The target was a DUF7768 domain-containing protein from the Terrabacteria group.

Target sequence: MAMRRVIIESPYGKTVDGRQAGAIEIVRNVTYAQRAMAHSLSLGEAPYLSHLLYTQCLDDSDPVQRKQGIAAGRRWGDAAEVCAVYVDYGVTPGMKEGMKHHEQNRIGVAARSIGKNP

Starting nanobody, numbered sequentially along the chain: EVQLVESGGGLVQPGGSLRLSCAASGRTDSIFMMGWFRQAPGKGRELVASIFVRRGRTYYPDSVEGRFTISRDNAKRMVYLQMNSLRAEDTAVYYCAAILDDDDEYTDLYWGQGTQVTVSS

The predicted pose of the binder on its target:
């Protein structure tokens, strides 16, 4: 059975109105995102989580690099077969935008709960 | 706030059908997406159907595809799950859930109380 391509939506700690999310919140969200990826892998899926990937190798505060990461993420997102939304810490406005985008592209959207971080 | 109340669960033979209902009240105009989850004993909650409120696009996992149908009656603020060709492995507590599209930084899923579905010979 072929591994289904899955784009994952989960909270990240993003700057809002010029403020950074707190360090504890960022660590929480990164840990949760990693758990979501592992959960998707345990289901035999091929998960993709662009904001975890490209923020590790690009400077998201540089507009050129940010655009590059977004464009690359969208390219892979266009190939996704399912959008999996991990909802244990709520659904952020950014996650809702992603869900709407994938629904418009005829990608099924599945909500998932794996429990909050230990 | 949104309140969700499920009904329609019960005991059914394998191959039978059941229709679950979910009545929504409160800020129902803000609902962005609704779905049905199920939870068998000792397991986590598993999505079995979802529907986008605006465009009506639905999603089903492979385990129920072709057997379960989610539908919505906007006027009555009702969501339904038609379950056909039921199997023993469909036995679970079924929960209605909603995601609201509001302006708050976090939106929890709203859950109903659950309704038991038992499929046994």
């Amino acid at each position: 059975m072929a591994m289904r391509r899955v784009i994952i939506e989960s909270p990240y700690g993003k700057t809002v109105d010029g403020r950074q999310a707190g360090a504890i919140e960022i660590v929480r969200n990164v840990t949760y995102a990693q758990r979501a990826m592992a959960h998707s892998l345990s289901l035999g899926e091929a998960p993709y989580l662009s904001h975890l990937l490209y923020t590790q190798c690009l400077d998201d505060s540089d507009p050129v690099q940010r655009k590059q990461g977004i464009a690359a993420g969208r390219r892979w997102g266009d190939a996704a077969e399912v959008c999996a939304v991990y909802v244990d810490y709520g659904v952020t406005p950014g996650m809702k935008e992603g869900m709407k985008h994938h629904e418009q592209n005829r990608i099924g959207v599945a909500a998932r709960s794996i429990g909050k971080n230990p | 706030e949104v309140q969700l109340v499920e009904s329609g669960g019960g005991l059914v033979q394998p191959g039978g059908s059941l229709r679950l209902s979910c009545a929504a009240s409160g800020r129902t105009d803000s609902i962005f997406m609704m779905g049905w989850f199920r939870q068998a004993p000792g397991k986590g909650r598993e999505l079995v159907a979802s529907i986008f409120v605006r465009r009506g696009r639905t999603y089903y996992p492979d385990s129920v595809e072709g057997r379960f149908t989610i539908s919505r009656d906007n006027a009555k603020r009702m969501v339904y799950l038609q379950m056909n060709s039921l199997r023993a492995e469909d036995t679970a507590v079924y929960y209605c859930a909603a995601i609201l599209d509001d302006d708050d930084e976090y939106t929890d899923l709203y859950w109903g109380q659950g309704t038991q579905v038992t499929v046994s010979s």

Every structure and outcome below reflects how a prediction model saw the interface, and none was measured.

## Candidate 1: position 105

The first candidate had tryptophan in place of Glu105 in the binder's CDR3. The starting design had no reliable placement on the target, so the glutamate's contacts were unknown. Our model suggested that the replacement hindered recognition of the target. The variant could not be placed reliably either, leaving no contacts to explain the result, and it was dropped.

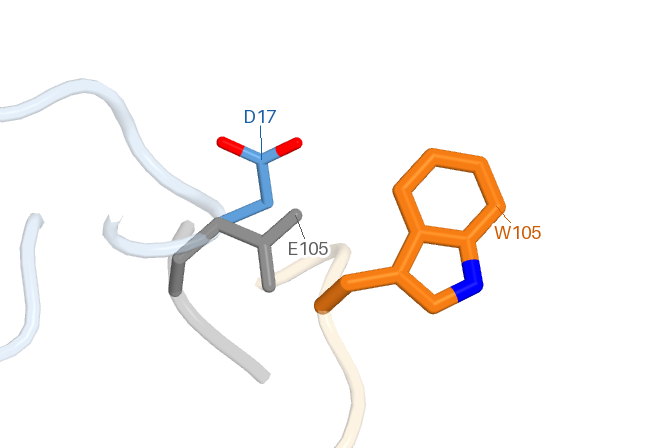
Tryptophan (orange) in place of Glu105 (gray), with target Asp17 (blue) and the old binder laid onto the new pose. Throughout, dashed lines are the polar contacts of just the one model drawn; the text follows the consensus of the predictions, so the two can differ.

## Candidate 2: position 55

Here alanine in place of Arg55, a CDR2 residue with no assignable contacts, was examined. Predicted binding was essentially unaffected relative to the start. Removing this long, positive side chain left the binder's placement uncertain, and Arg55 was kept.

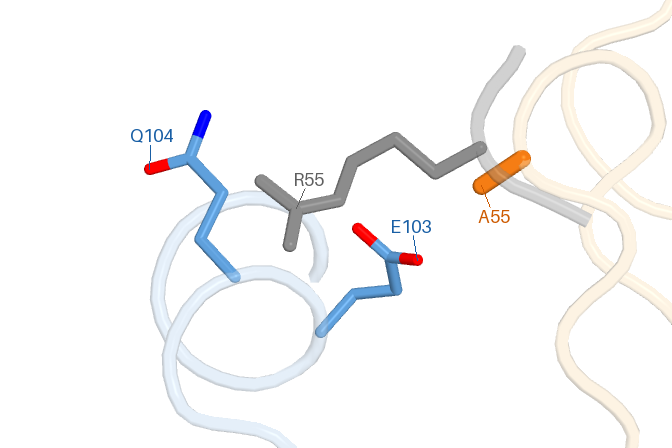
Alanine in place of Arg55, with target Glu103 and Gln104.

## Candidate 3: position 109

Phenylalanine in place of Leu109 put an aromatic ring at a CDR3 position whose partners were also unknown. With this replacement, binding was predicted to be poorer. No trustworthy complex emerged to show why, and the starting sequence remained the best design so far.

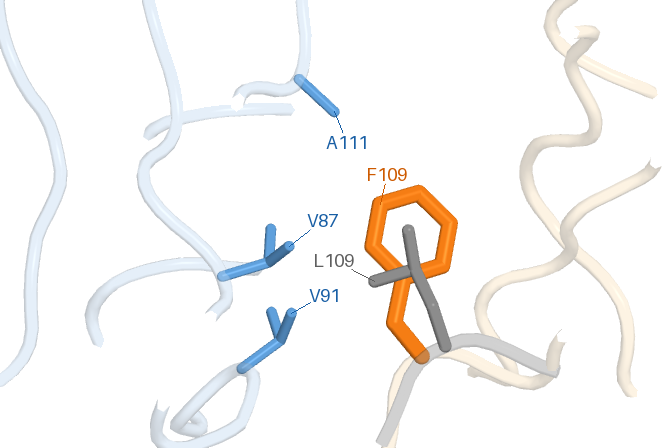
Phenylalanine in place of Leu109, with target Val87, Val91 and Ala111.

## Candidate 4: position 100

Glutamate in place of Leu100, whose contacts were undefined, extended the acidic stretch of CDR3. The modelled interaction with the target benefited.

The binder now took a defined position, with the backbone of Glu100 hydrogen-bonded to target Lys96. A backbone bond does not itself explain a preference for glutamate, but the extra negative charge may have suited a loop lying near target Lys96 and Lys100. Glu100 was carried forward.

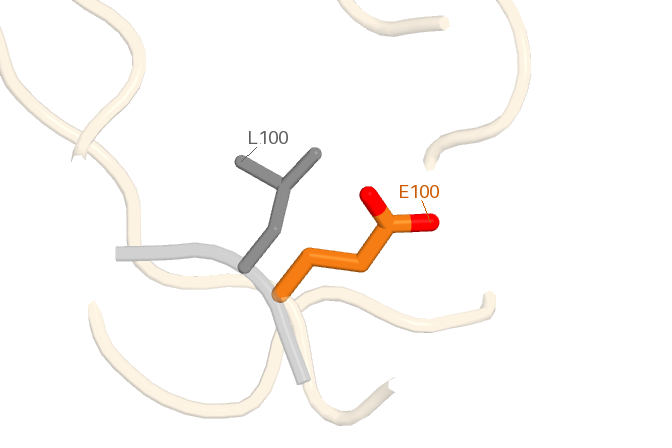
Glutamate in place of Leu100, with no target residue near enough to be drawn.

## Candidate 5: position 52

Valine in place of Phe52 removed a CDR2 ring that had rested against target Glu103 and Val109. Our model suggested that this greatly hindered recognition compared with the best design so far. The binder's placement became uncertain again, probably because a short, branched side chain could not reproduce the fit of the phenyl ring. Phe52 stayed.

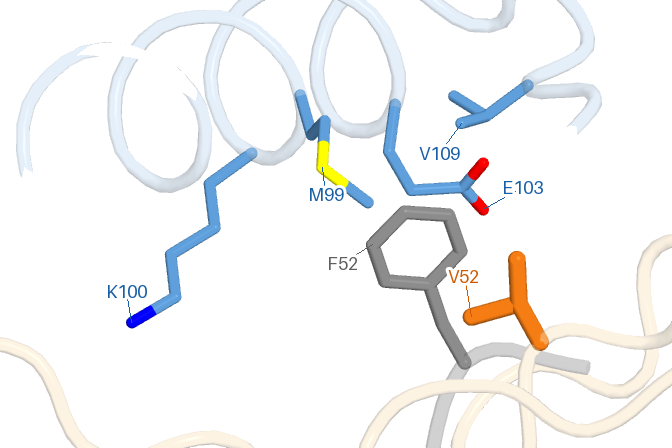
Valine in place of Phe52, with target Met99, Lys100, Glu103 and Val109.

## Candidate 6: position 50

Next, tryptophan in place of Ser50 was examined in CDR2, where the serine had hydrogen-bonded to the backbone of target Val109. Predicted binding was diminished by it.

The tryptophan lay against target Ala110 and Ala111, but the hydrogen bond was gone, and binder Thr107 no longer packed against target Lys96. The added bulk apparently did not repay those losses, and serine was retained.

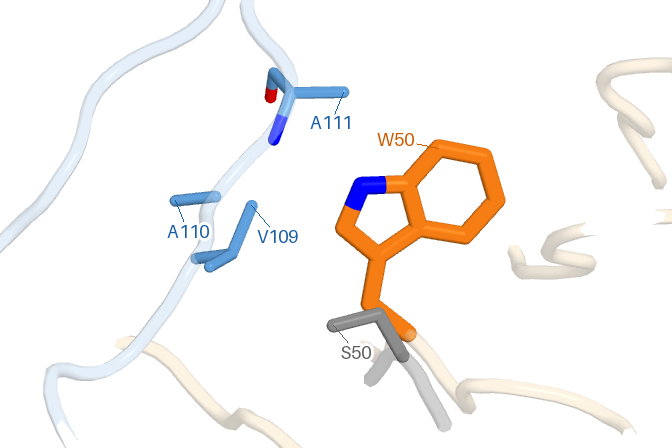
Tryptophan in place of Ser50, with target Val109, Ala110 and Ala111.

## Candidate 7: position 59

This candidate had methionine in place of Tyr59, a CDR2 residue that had covered target Val82, Gly108, Val109 and Ala110. Binding was expected to be much poorer as a result. The variant found no dependable position and was set aside. A broad, rigid ring probably suited this patch of small, nonpolar residues better than a flexible chain did.

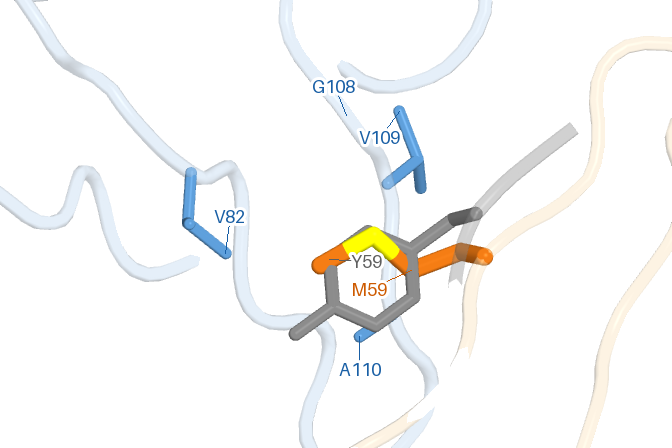
Methionine in place of Tyr59, with target Val82, Gly108, Val109 and Ala110.

## Candidate 8: position 107

Serine in place of Thr107 removed a methyl group in CDR3. The threonine had made a backbone-to-backbone hydrogen bond with target Val91, and had both packed against and hydrogen-bonded to target Lys96. The computed interaction was largely unaffected.

Serine kept the hydrogen bonds but not the packing, suggesting that the hydroxyl mattered more than the methyl. Nearby contacts shifted: binder Asp102 let go of target Lys96 while the backbone of binder Glu105 bonded to it, and binder Tyr106 traded contact with target Pro11 for a bond to the backbone of target Tyr89. Thr107 was kept.

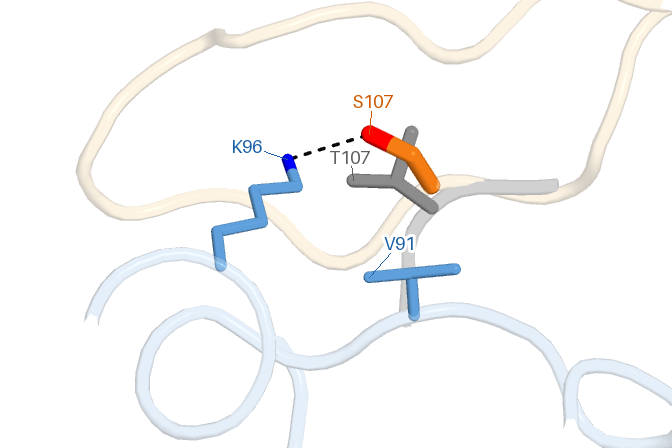
Serine in place of Thr107, with target Val91 and Lys96.

## Candidate 9: position 106

Glutamine in place of Tyr106 changed a CDR3 residue that had packed against target Pro11, Glu25, Gly90 and Thr92 and hydrogen-bonded to Glu25, Arg28 and Asn29. Our model suggested that this did not appreciably affect recognition.

Glutamine bonded to the backbone of target Tyr89 and lay along Gly90, Val91 and Thr92. Target Lys96 gained a bond to the backbone of binder Glu105, but lost its salt bridge with binder Asp102 and its packing with binder Thr107. The neutral, polar side chain seemed to compensate by finding other partners. Tyr106 stayed.

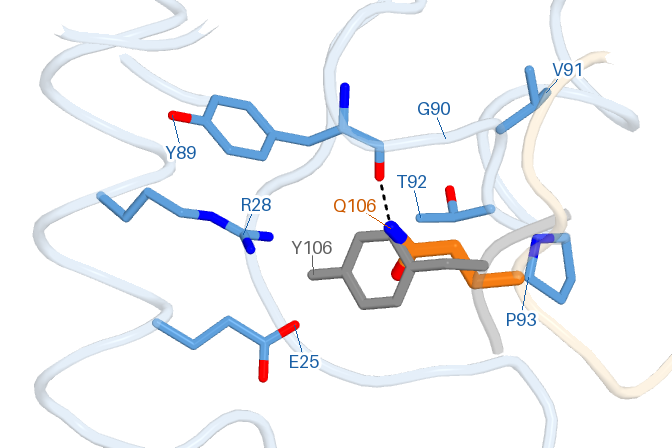
Glutamine in place of Tyr106, with target Glu25, Arg28 and Tyr89 through Pro93.

## Candidate 10: position 101

Here histidine in place of Asp101 was examined. This CDR3 aspartate had formed a salt bridge with target Lys100. Predicted binding was sharply diminished, and the complex could no longer be modelled with confidence. A mostly neutral histidine presumably could not supply the charge pairing, and Asp101 was retained.

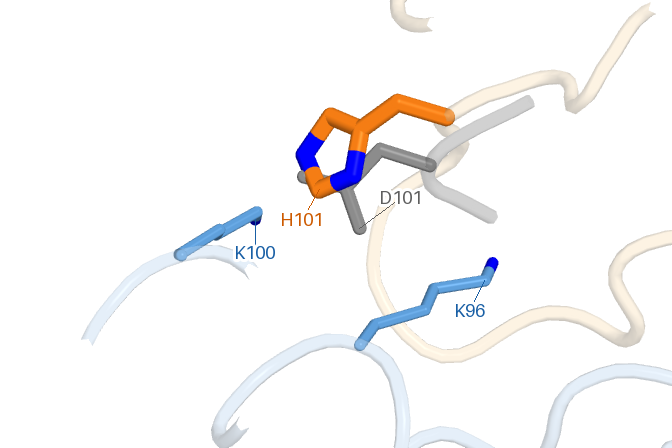
Histidine in place of Asp101, with target Lys96 and Lys100.

## Candidate 11: position 105

Tryptophan in place of Glu105 was tried on the design carrying Glu100, where Glu105 had formed a salt bridge with target Arg19. With this replacement, binding was predicted to be much better.

The tryptophan settled against target Lys14, Thr15, Thr92 and Pro93. Binder Asp101 gained a salt bridge with target Lys96, and binder Arg55 and Thr107 gained packing with target Gln104 and Val91 respectively, although binder Tyr106 lost its bond to target Arg28.

The same replacement had been unfavorable in the starting design, so the large ring probably helped only once Glu100 had positioned the loop. Trp105 joined Glu100 in the best design so far.

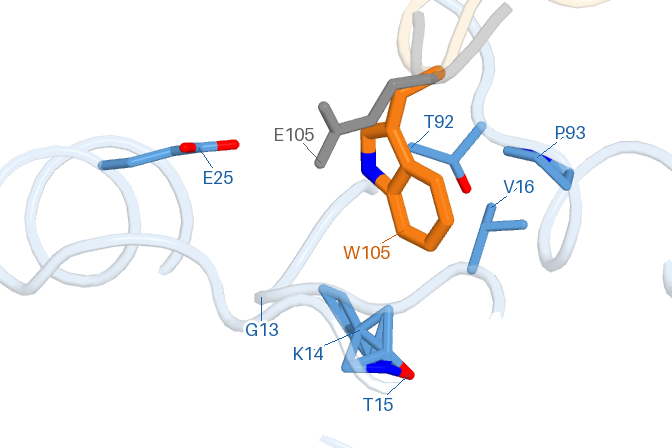
Tryptophan in place of Glu105, with target Gly13 through Val16, Glu25, Thr92 and Pro93.

## Candidate 12: position 55

Serine in place of Arg55 shortened a CDR2 side chain that had leaned on target Glu103 and Gln104. The modelled interaction was about the same. Serine hydrogen-bonded to Glu103, perhaps offsetting the lost packing. Together with the earlier alanine result, this suggested a tolerant position. The replacement was not carried forward.

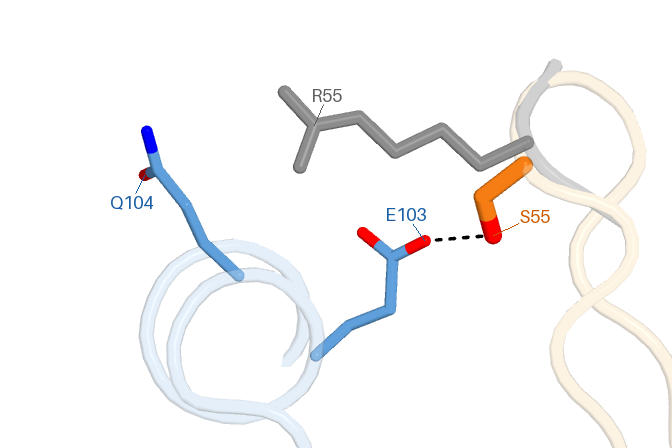
Serine in place of Arg55, with target Glu103 and Gln104.

## Candidate 13: position 106

This candidate had glutamate in place of Tyr106, which by now packed against target Pro11, Glu25 and Thr92 and hydrogen-bonded to Glu25 and Asn29. Our model suggested that the replacement severely hindered recognition.

Glutamate only grazed target Tyr89 through Thr92. Binder Trp105 also lost contact with target Thr92 and Pro93, as did binder Phe52 with target Met99. Unlike tyrosine or glutamine, a charged glutamate side chain cannot donate a hydrogen bond, and it may have been repelled by target Glu25. It was dropped.

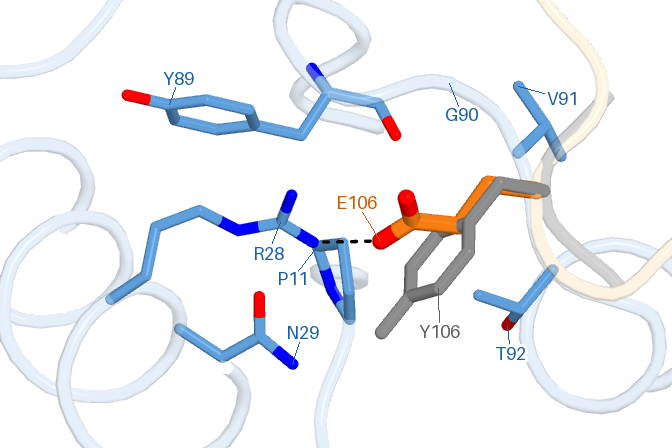
Glutamate in place of Tyr106, with target Pro11, Arg28, Asn29 and Tyr89 through Thr92.

## Candidate 14: position 52

Tyrosine in place of Phe52 was examined next, adding a hydroxyl to the ring that sat against target Met99, Glu103 and Val109. Predicted binding was greatly diminished, and no reliable arrangement of the chains remained. An aromatic ring alone was apparently not enough: the hydroxyl may have been crowded or costly to bury. Phenylalanine was kept.

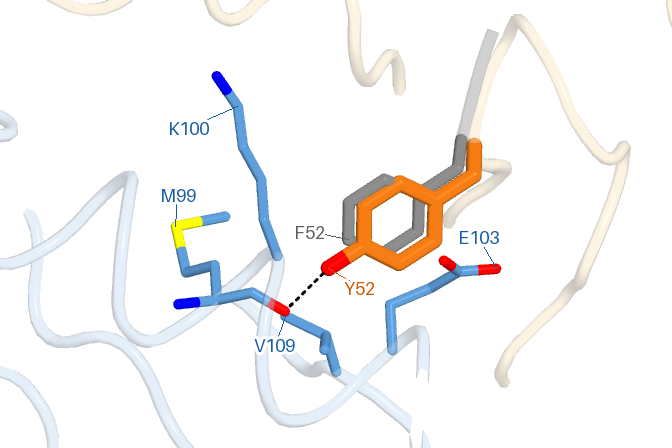
Tyrosine in place of Phe52, with target Met99, Lys100, Glu103 and Val109.

## Candidate 15: position 107

Asparagine in place of Thr107 altered the CDR3 residue that packed against and hydrogen-bonded to target Val91 and Lys96. Binding was expected to be far poorer with it. The variant could not be positioned with confidence and was discarded. Since serine had been tolerated earlier, the site probably called for a small hydroxyl side chain, whose geometry the longer amide could not match.

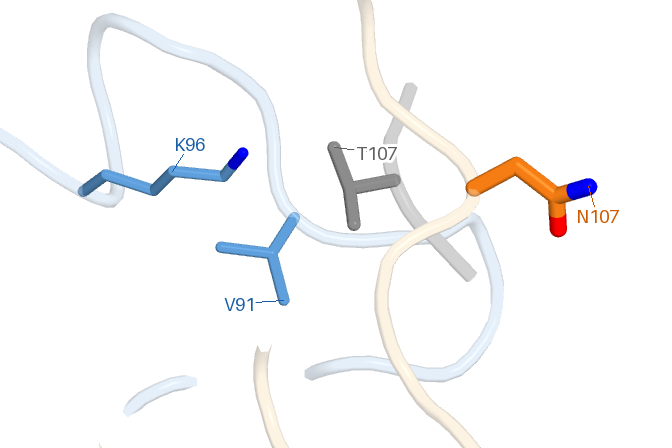
Asparagine in place of Thr107, with target Val91 and Lys96.

## Candidate 16: position 106

Methionine in place of Tyr106 put a flexible, nonpolar chain where the ring had met target Pro11, Glu25, Asn29 and Thr92. The computed interaction suffered heavily, and the binder's placement became uncertain.

Across the variants at this position, a neutral side chain able to donate hydrogen bonds seemed favored, although glutamine had been tried only before Trp105 was present. Tyr106 remained.

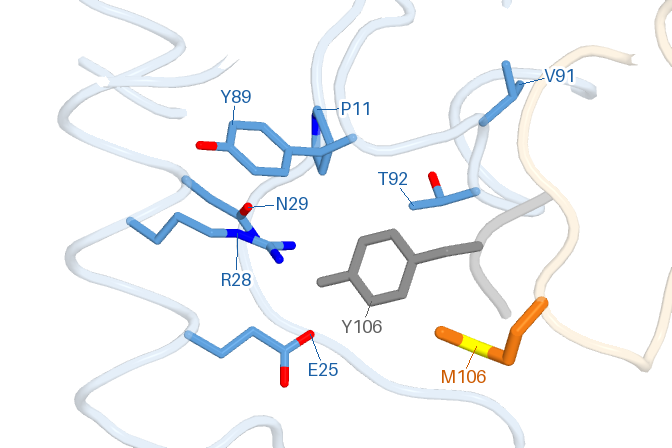
Methionine in place of Tyr106, with the variant laid onto the earlier design's pose near target Pro11, Glu25, Arg28, Asn29 and Thr92.

## Candidate 17: position 32

Serine in place of Phe32 removed a CDR1 ring that had lain across target Lys96, Met99 and Lys100. Our model suggested that this strongly hindered recognition, and it gave no dependable complex. Serine was probably too small and polar to cover the methionine and the hydrocarbon stems of the lysines. Phe32 was retained.

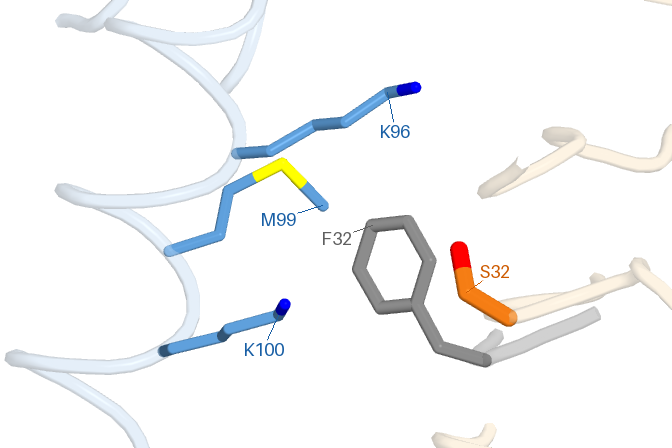
Serine in place of Phe32, with target Lys96, Met99 and Lys100.

## Candidate 18: position 52

Here isoleucine in place of Phe52 was examined, at the binder's contact with target Met99, Glu103 and Val109. Predicted binding was greatly diminished, and the variant, which lacked a well-defined position, was dropped. Taken with valine and tyrosine, this suggested that the site needed both the flat shape and the nonpolar tip of phenylalanine.

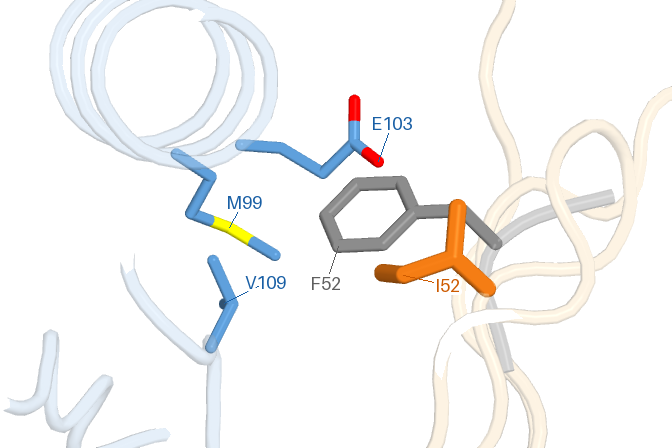
Isoleucine in place of Phe52, with target Met99, Glu103 and Val109.

## Candidate 19: position 33

Tyrosine in place of Met33 changed a CDR1 residue that had touched only target Val109. With this replacement, binding was predicted to be better.

Tyrosine packed against target Met99, Val109 and Ala111 and hydrogen-bonded to the backbone of Val109 and Ala111. Binder Ile99 also gained contact with target Met99, while binder Arg55 lost contact with target Gln104. The gain likely came from a ring that filled the space between helix and strand while its hydroxyl reached the strand's backbone. Tyr33 was carried forward.

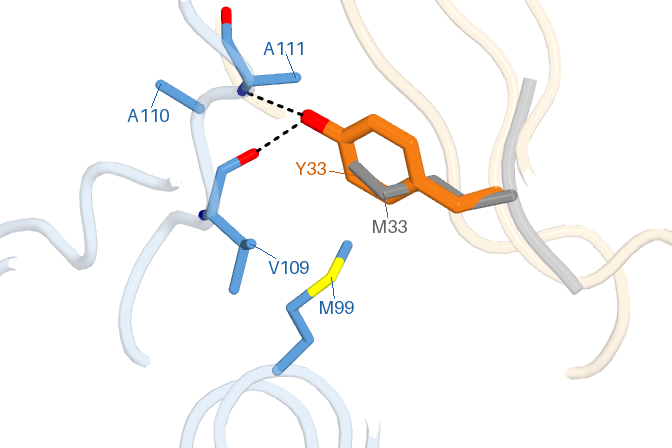
Tyrosine in place of Met33, with target Met99, Val109, Ala110 and Ala111.

## The resulting design

The best design overall carried Tyr33, Glu100 and Trp105. It had a confidently modelled interface and was predicted to bind far better than the start.

Final sequence: EVQLVESGGGLVQPGGSLRLSCAASGRTDSIFYMGWFRQAPGKGRELVASIFVRRGRTYYPDSVEGRFTISRDNAKRMVYLQMNSLRAEDTAVYYCAAIEDDDDWYTDLYWGQGTQVTVSS

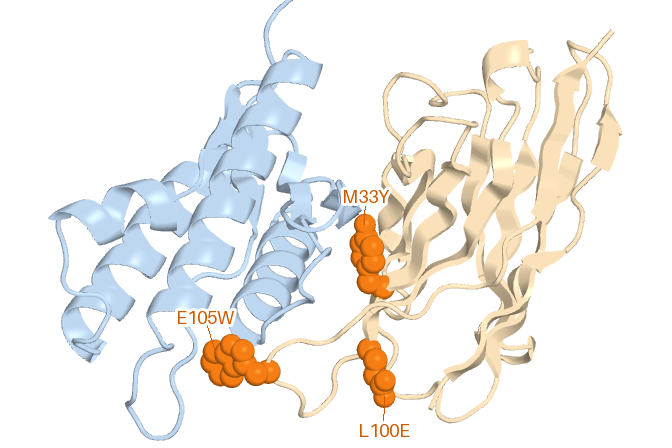
The whole final complex, with the target in pale blue, the binder in pale orange and the side chains that differ from the start as orange spheres.

## What the predictions favored

Over the target's helix at Met99 and strand at Val109, the predictions favored aromatic binder residues: phenylalanine at 32 and 52, and tyrosine at 33 and 59. Beside them, the small Ser50 bonded to the strand's backbone, while binder position 55 tolerated change.

In CDR3, they favored acidic residues at 100 to 102 near target Lys96 and Lys100, although Asp102 was never varied. With Glu100 present, tryptophan at 105 suited the surface around target Lys14, Thr92 and Pro93. Binder position 106 appeared to need a neutral hydrogen-bond donor, and 107 a small hydroxyl side chain.

The predictions argued against giving up the binder's rings at 32 and 59, making even conservative replacements at 52, adding tryptophan's bulk at 50 or removing the charge at 101. They also disfavored glutamate or methionine at 106, asparagine at 107 and, in the starting design at least, phenylalanine at 109.